Nanobody substitutions against an HPr family phosphocarrier protein

The target is an HPr family phosphocarrier protein from Eubacteriales.

Target sequence: MLEFKVLLNMIEDAKKFVSIASKYNMDIIARNPKSIYEVDASSIMGMFSLDLSDPIIITTNNDELGRKFKTEVKKYIVH

Starting nanobody (VHH), numbered sequentially along the chain: QVQLQESGGGLVQAGGSLRLSCAASGTNFIIIFAGWYRQAPGKERELVASINIAGITNYADSVKGRFTISRDNAKNTVYLQMNSLKPEDTAVYYCAVLVVNSRNPYDYSDYWGQGTQVTVSS

Modelled complex:
Amino acid sequence: MLEFKVLLNMIEDAKKFVSIASKYNMDIIARNPKSIYEVDASSIMGMFSLDLSDPIIITTNNDELGRKFKTEVKKYIVH
Amino acid sequence: QVQLQESGGGLVQAGGSLRLSCAASGTNFIIIFAGWYRQAPGKERELVASINIAGITNYADSVKGRFTISRDNAKNTVYLQMNSLKPEDTAVYYCAVLVVNSRNPYDYSDYWGQGTQVTVSS
Repeated sequence: MLEFKVLLNMIEDAKKFVSIASKYNMDIIARNPKSIYEVDASSIMGMFSLDLSDPIIITTNNDELGRKFKTEVKKYIVH
Repeated sequence: QVQLQESGGGLVQAGGSLRLSCAASGTNFIIIFAGWYRQAPGKERELVASINIAGITNYADSVKGRFTISRDNAKNTVYLQMNSLKPEDTAVYYCAVLVVNSRNPYDYSDYWGQGTQVTVSS
């Protein structure tokens, strides 16, 4: 299970992130830190229900596809 | 298609207040994100305030404590209450929304208002 943080505080960044996530046949879960509320990263409505002004946590359930996804979204990754 | 109608701008003395409105009309849409942006002459457009579908708000540091964004889902209208206005708040204010098609929530589009002038005199 792969976990990393992204910052999507621009509308176009969030839209692009969702578009990329939608290409992968795996569960990609997004949540705000310190929250139990989880959304599907391929859902634009779900993603915009989060607070995107701060970094959000991404979790994948497939390590092989997750590494490929992480590489494709690397410009949004923060530490 | 969604159409936006902005209103509420104008000329006001420093320390005064204005309330901007952005009414969205159309069929089969849900507003999932709304923002007020402003652009002063010679400056880049900046986000002033935003509200998402969950009601989470964000503000530019320069307006925190003075401006309040809100929405009325029954009227599909977004508001910006601007208090304690300063001359540096002078700009054209734009409403922008991201909507999803209520019959297909993976179908989304963003729309922009035409802009309304806010002028704060000293």

All structures and outcomes here are computed rather than measured, with the effect of each change inferred from the modelled interface.

The first mutant combines F33V in CDR1 with N52S in CDR2, and predicted binding is weaker than for the starting sequence. V33 keeps the contacts of F33 with target I11 and F48. Binder N52 hydrogen bonds to the target backbone at F48 and L50, whereas the shorter serine only grazes F48. The lost bonds are a plausible cause, though the smaller side chain at 33 may contribute.

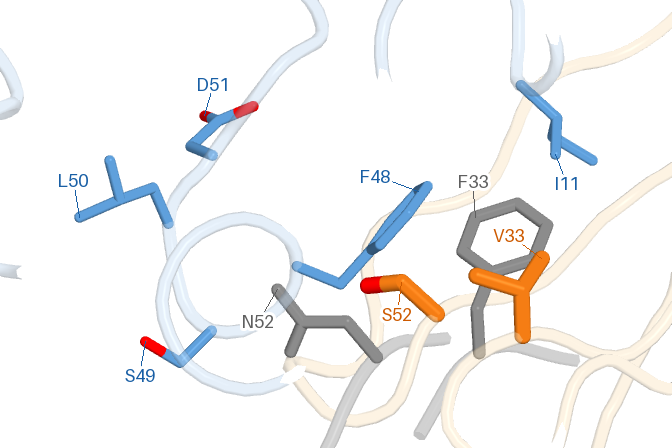
N52S and F33V near target I11, F48 and L50, with old side chains gray, new ones orange and target residues blue. Only one of the repeated predictions is pictured each time, with dashes for its possible hydrogen bonds; a bond that most other predictions lack is treated as absent in the text.

I53L in CDR2 with L98P in CDR3 is strongly disfavored by the calculation. In the parent sequence, I53 rests against target M45 and S49, and L98 covers target I44 and F48. The mutant has no reliable placement, so its contacts cannot be read. Proline shortens the hydrophobic reach at 98 and constrains the backbone, either of which could hurt.

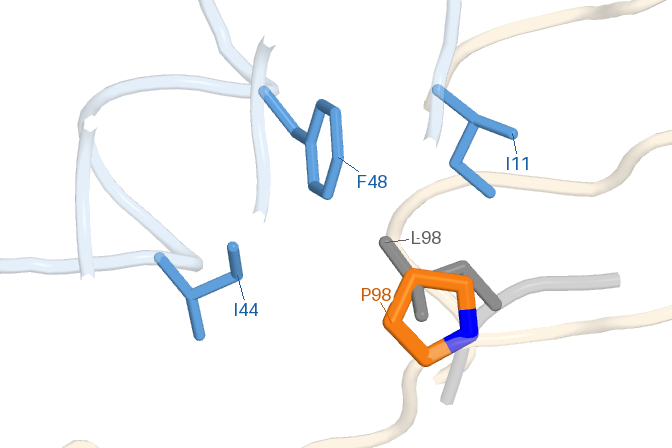
L98P with target I11, I44 and F48.

With I53V and I56V, both in CDR2, predicted binding is much weaker. Each substitution removes a single carbon, one from the side chain meeting target M45 and S49, the other from the one lying against target D51. The model cannot settle on a complex, which suggests that this loop depends on a close fit.

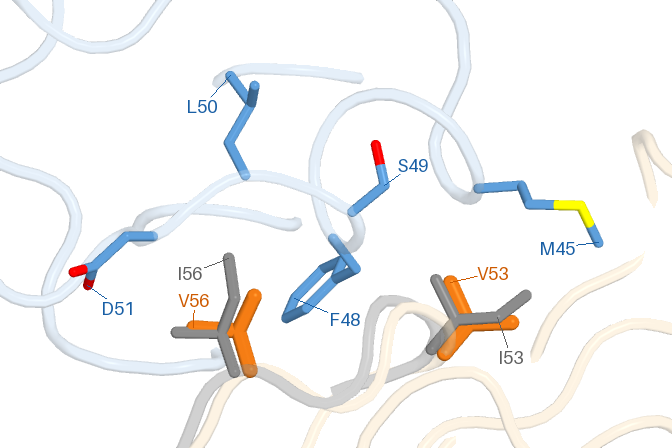
I53V and I56V near target M45, S49 and D51.

The CDR3 pair L98N and Y108W is heavily disfavored. Asparagine puts a polar amide where leucine meets target I44 and F48, and tryptophan enlarges a ring that lies against target K15 and I44. The docking becomes uncertain, leaving both a polarity mismatch and crowding as possible reasons.

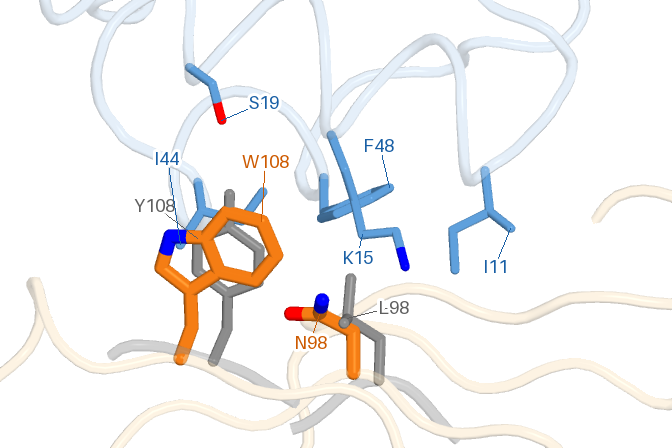
L98N and Y108W near target K15, I44 and F48.

Also in CDR3, L98R with D110Q gives weaker predicted binding. The nanobody adopts a different pose, in which R98 leaves target I44, hydrogen bonds to the backbone of F48 and L50, and touches F48 and L52. Neutral Q110 lies against target I11, shedding both the nearby like charge of E12 and the salt bridge that D110 makes with K15. The new bonds apparently do not make up for what is lost.

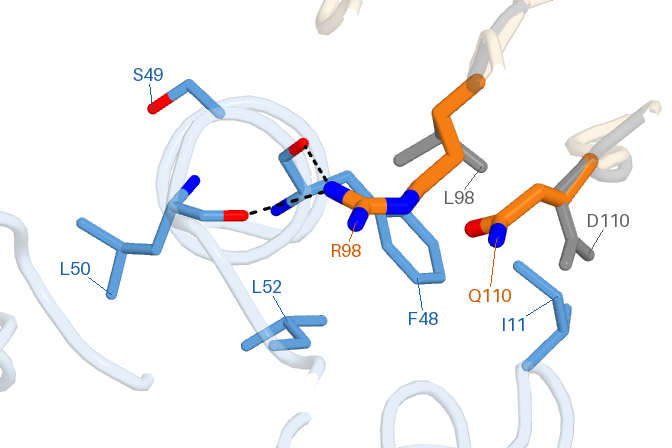
L98R and D110Q near target I11, F48, L50 and L52, with the old binder laid onto the new pose.

Predicted binding is far weaker for I32T in CDR1 with Y108R in CDR3. Binder I32 spans the hydrophobic helix residues I44, M45 and F48 of the target, for which the smaller, polar threonine seems a poor match. Arginine adds positive charge at a position that borders target K15. Both explanations are tentative, as no dependable complex emerges.

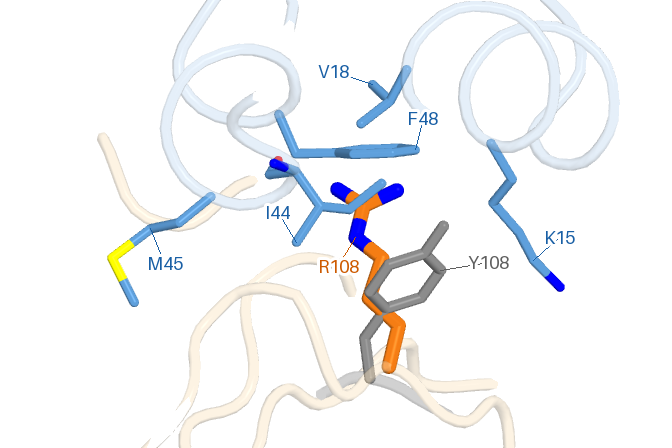
Y108R near target K15, I44 and M45, with the variant laid onto the earlier design's pose.

The next mutant carries I30W and F33T in CDR1 and N52Y in CDR2, and the calculation disfavors it strongly. I30 only brushes target M45, but the other substitutions remove the aromatic ring against target I11 and F48 and the amide that bonds to the target backbone. With the orientation unresolved, their effects cannot be separated.

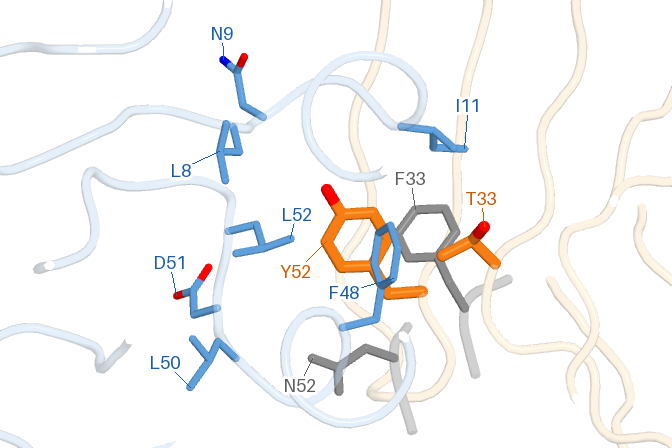
N52Y and F33T near target I11, F48 and L50.

N52I and N58Y together in CDR2 make predicted binding much weaker. In the parent sequence, these asparagines bond to the target backbone at F48 and L50 and to target D51 and S53, respectively. Isoleucine has no side-chain group for such bonds, and tyrosine is considerably bulkier. The placement is again unreliable, as might be expected if the loop has lost an anchor.

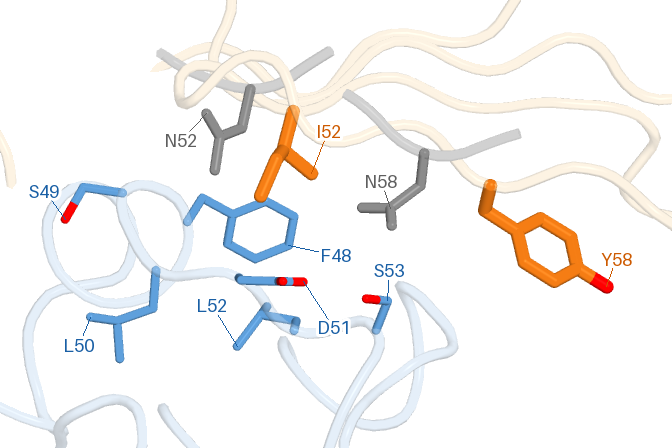
N52I and N58Y beside the target stretch from F48 to S53.

I53L, now paired with P105L in CDR3, is disfavored. Leucine moves the branch point of the side chain facing target M45 and S49, while the replaced proline has only glancing contact with target I44 and M45. The model finds no trustworthy arrangement, so contacts do not explain the result.

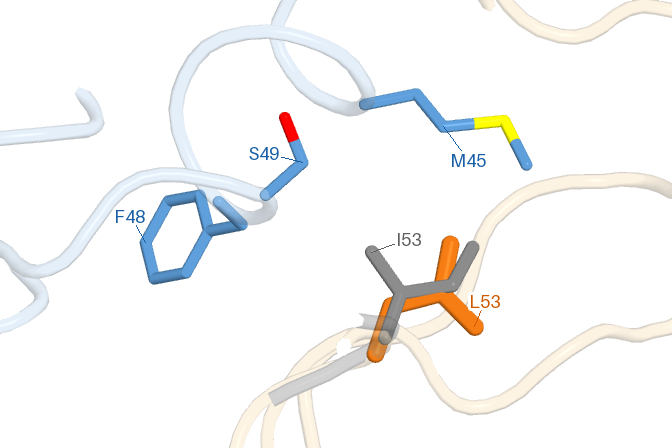
I53L with target M45, F48 and S49.

For N58P in CDR2 with A96G at the base of CDR3, predicted binding is stronger. Proline gives up the hydrogen bonds of N58 to target D51 and S53 but sits against both residues. A96 has no steady target contact, and G96 just reaches target I11. The pose shifts and brings in the framework: binder Y37 bonds to the backbone of target N9 and touches M10, and binder L47 meets N9. Meanwhile, binder I32 loses target I44 and F48, and N52 loses its packing against F48. The framework contacts may outweigh these losses, though neither substitution can be credited alone. This mutant becomes the parent sequence.

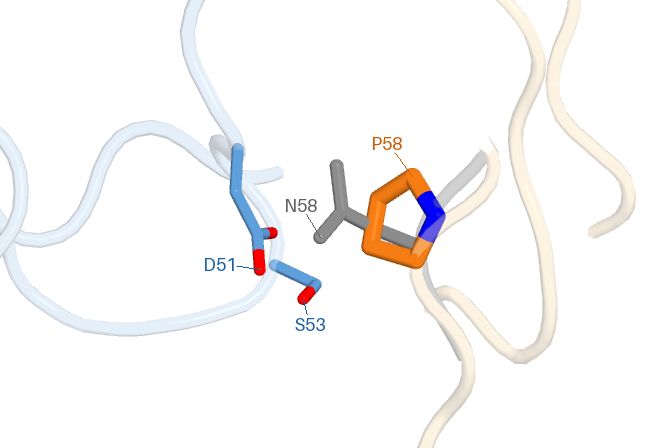
N58P with target D51 and S53, with the old binder laid onto the new pose.

F33Y in CDR1 with P58D in CDR2 weakens predicted binding relative to this new parent. Tyrosine keeps the contacts with target I11 and F48. Aspartate touches target S53 but no longer D51, whose negative charge may repel it. Although binder N52 gains a bond to the backbone of target L50, Y37 loses its bond to target N9, and L47 parts from target N9 and S53.

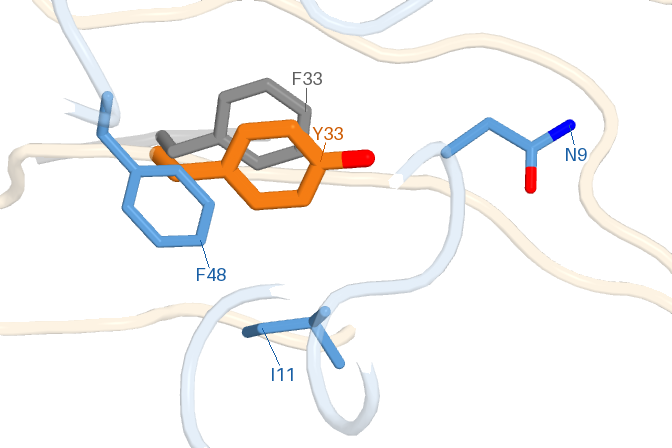
F33Y with target N9, I11 and F48.

The calculation strongly disfavors F33I in CDR1 with D110T in CDR3. I33 still meets target I11 and F48. T110 stays against target I11, but a neutral hydrogen bond replaces the salt bridge to K15. Binder Y37 and L47 lose target N9, and W112 loses target I11. Added contacts, such as binder R45 with target M10, seem unable to offset the missing charge pair and looser framework hold.

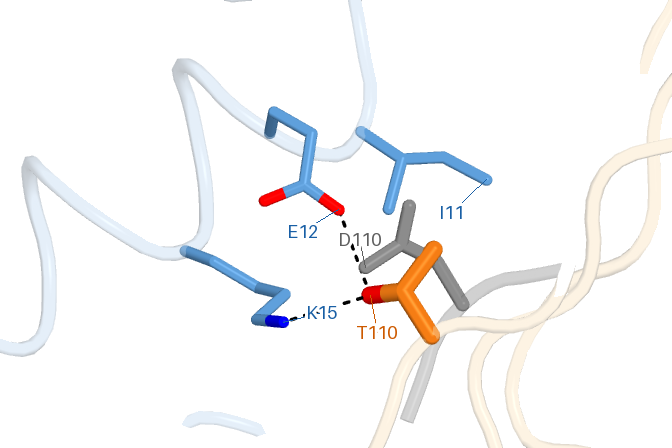
D110T with target I11, E12 and K15.

Predicted binding is weaker with F33L in CDR1 and Y108H in CDR3. Leucine preserves the contacts with target I11 and F48, while histidine keeps target I44 but loses M45, which the tyrosine reaches in this pose. Once more, the Y37 bond and L47 contact with target N9 disappear. Their recurring loss suggests that phenylalanine at 33 helps set the framework's position, although a second substitution is present each time.

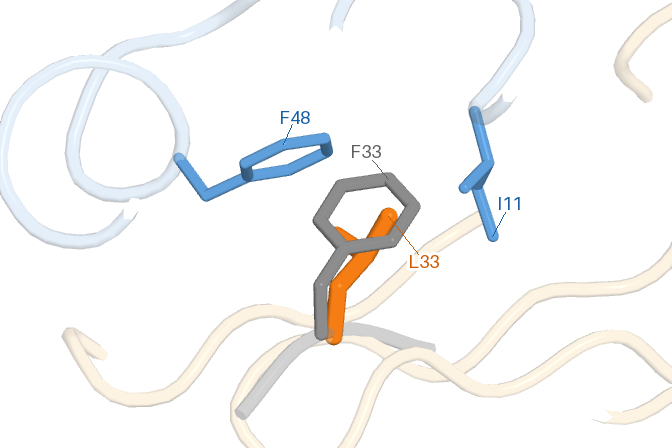
F33L with target I11 and F48.

Combining F33Y in CDR1 with L98W in CDR3 makes predicted binding far weaker. L98 now sits among target I11, K15 and F48, where a rigid indole may not fit. No credible pose is found. Since the earlier F33Y mutant does dock, tryptophan is the likelier obstacle, alone or together with the tyrosine.

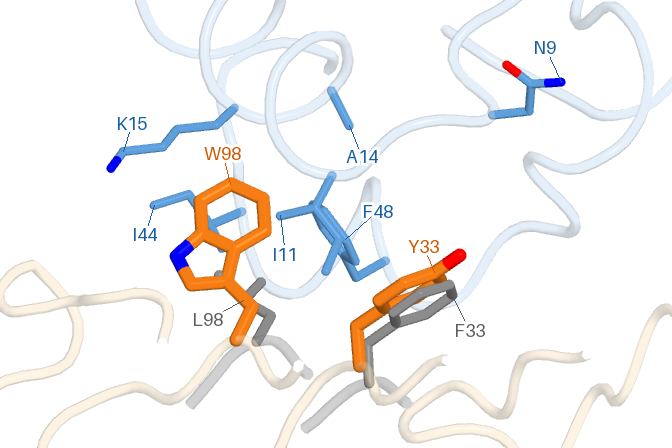
L98W and F33Y near target I11, K15 and F48.

With L98M and Y108G in CDR3, predicted binding is much stronger. Methionine keeps target K15 and F48 and exchanges I11 for I44. Glycine removes the ring that lies against target I44 and M45, leaving only faint contact with K15 and I44. Binder I32 regains target F48, Y37 adds target I11, and N52 bonds to the backbone of target L50, while L47 loses target N9. A flexible hydrophobic chain at 98 and less bulk at 108 may together let the surfaces settle closer. Both substitutions are carried into the parent sequence.

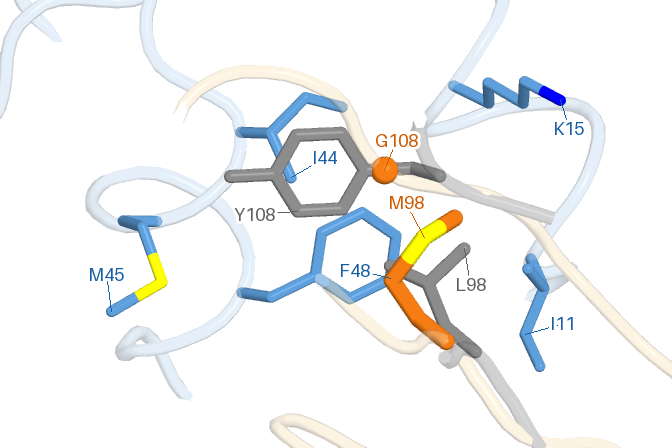
L98M and Y108G near target K15, I44, M45 and F48.

The CDR3 mutant P105F, Y106D and D110E is favored by the calculation. Phenylalanine turns the marginal contact of P105 with target M45 into real packing, while D106, like the tyrosine, only skims target I44. The longer E110 keeps the salt bridge to target K15 and the contact with I11, and now also lies against E12 despite their like charges. Binder F33 adds target L52, and M98 adds target I11. Fuller hydrophobic coverage with the charge pair intact is a likely explanation, and all three substitutions are kept.

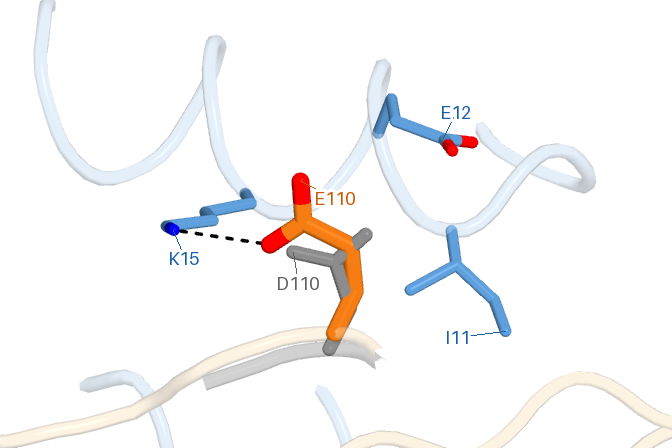
D110E with target I11, E12 and K15.

This mutant is the best design overall, with a confidently modelled interface and much stronger predicted binding than the start. It carries N58P, A96G, L98M, P105F, Y106D, Y108G and D110E.

Final sequence: QVQLQESGGGLVQAGGSLRLSCAASGTNFIIIFAGWYRQAPGKERELVASINIAGITPYADSVKGRFTISRDNAKNTVYLQMNSLKPEDTAVYYCGVMVVNSRNFDDGSEYWGQGTQVTVSS

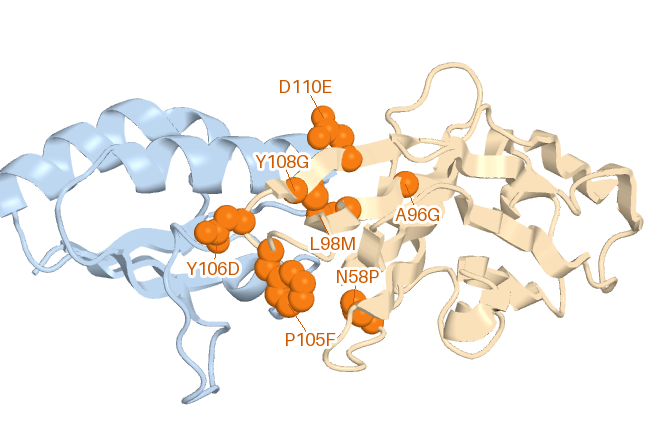
The final complex, with the target pale blue, the binder pale orange and side chains that differ from the start as orange spheres.

The predictions favor a binder that covers the target's hydrophobic helix residues I11, I44, M45 and F48 with nonpolar side chains: isoleucine at 32, phenylalanine at 33, flexible methionine at 98, and V100 and F105 over M45. Along the neighboring target loop, they favor asparagine at 52 to bond to the backbone of F48, S49 and L50, with binder I56 and P58 against target D51. An acidic residue at 110 pairs with target K15, and the framework completes the surface, with Y37 bonded to the backbone of target N9 and W112 against target I11 and E12.

The disfavored mutants argue against replacing binder F33 or N52, altering I53, neutralizing 110, or putting an acid at 58 near target D51. They also argue against proline, polar residues or tryptophan at 98. At 108, glycine is favored alongside M98, whereas mutants with tryptophan, arginine or histidine are disfavored. Because every substitution is made in combination, these preferences are firmer for the combinations than for any single position.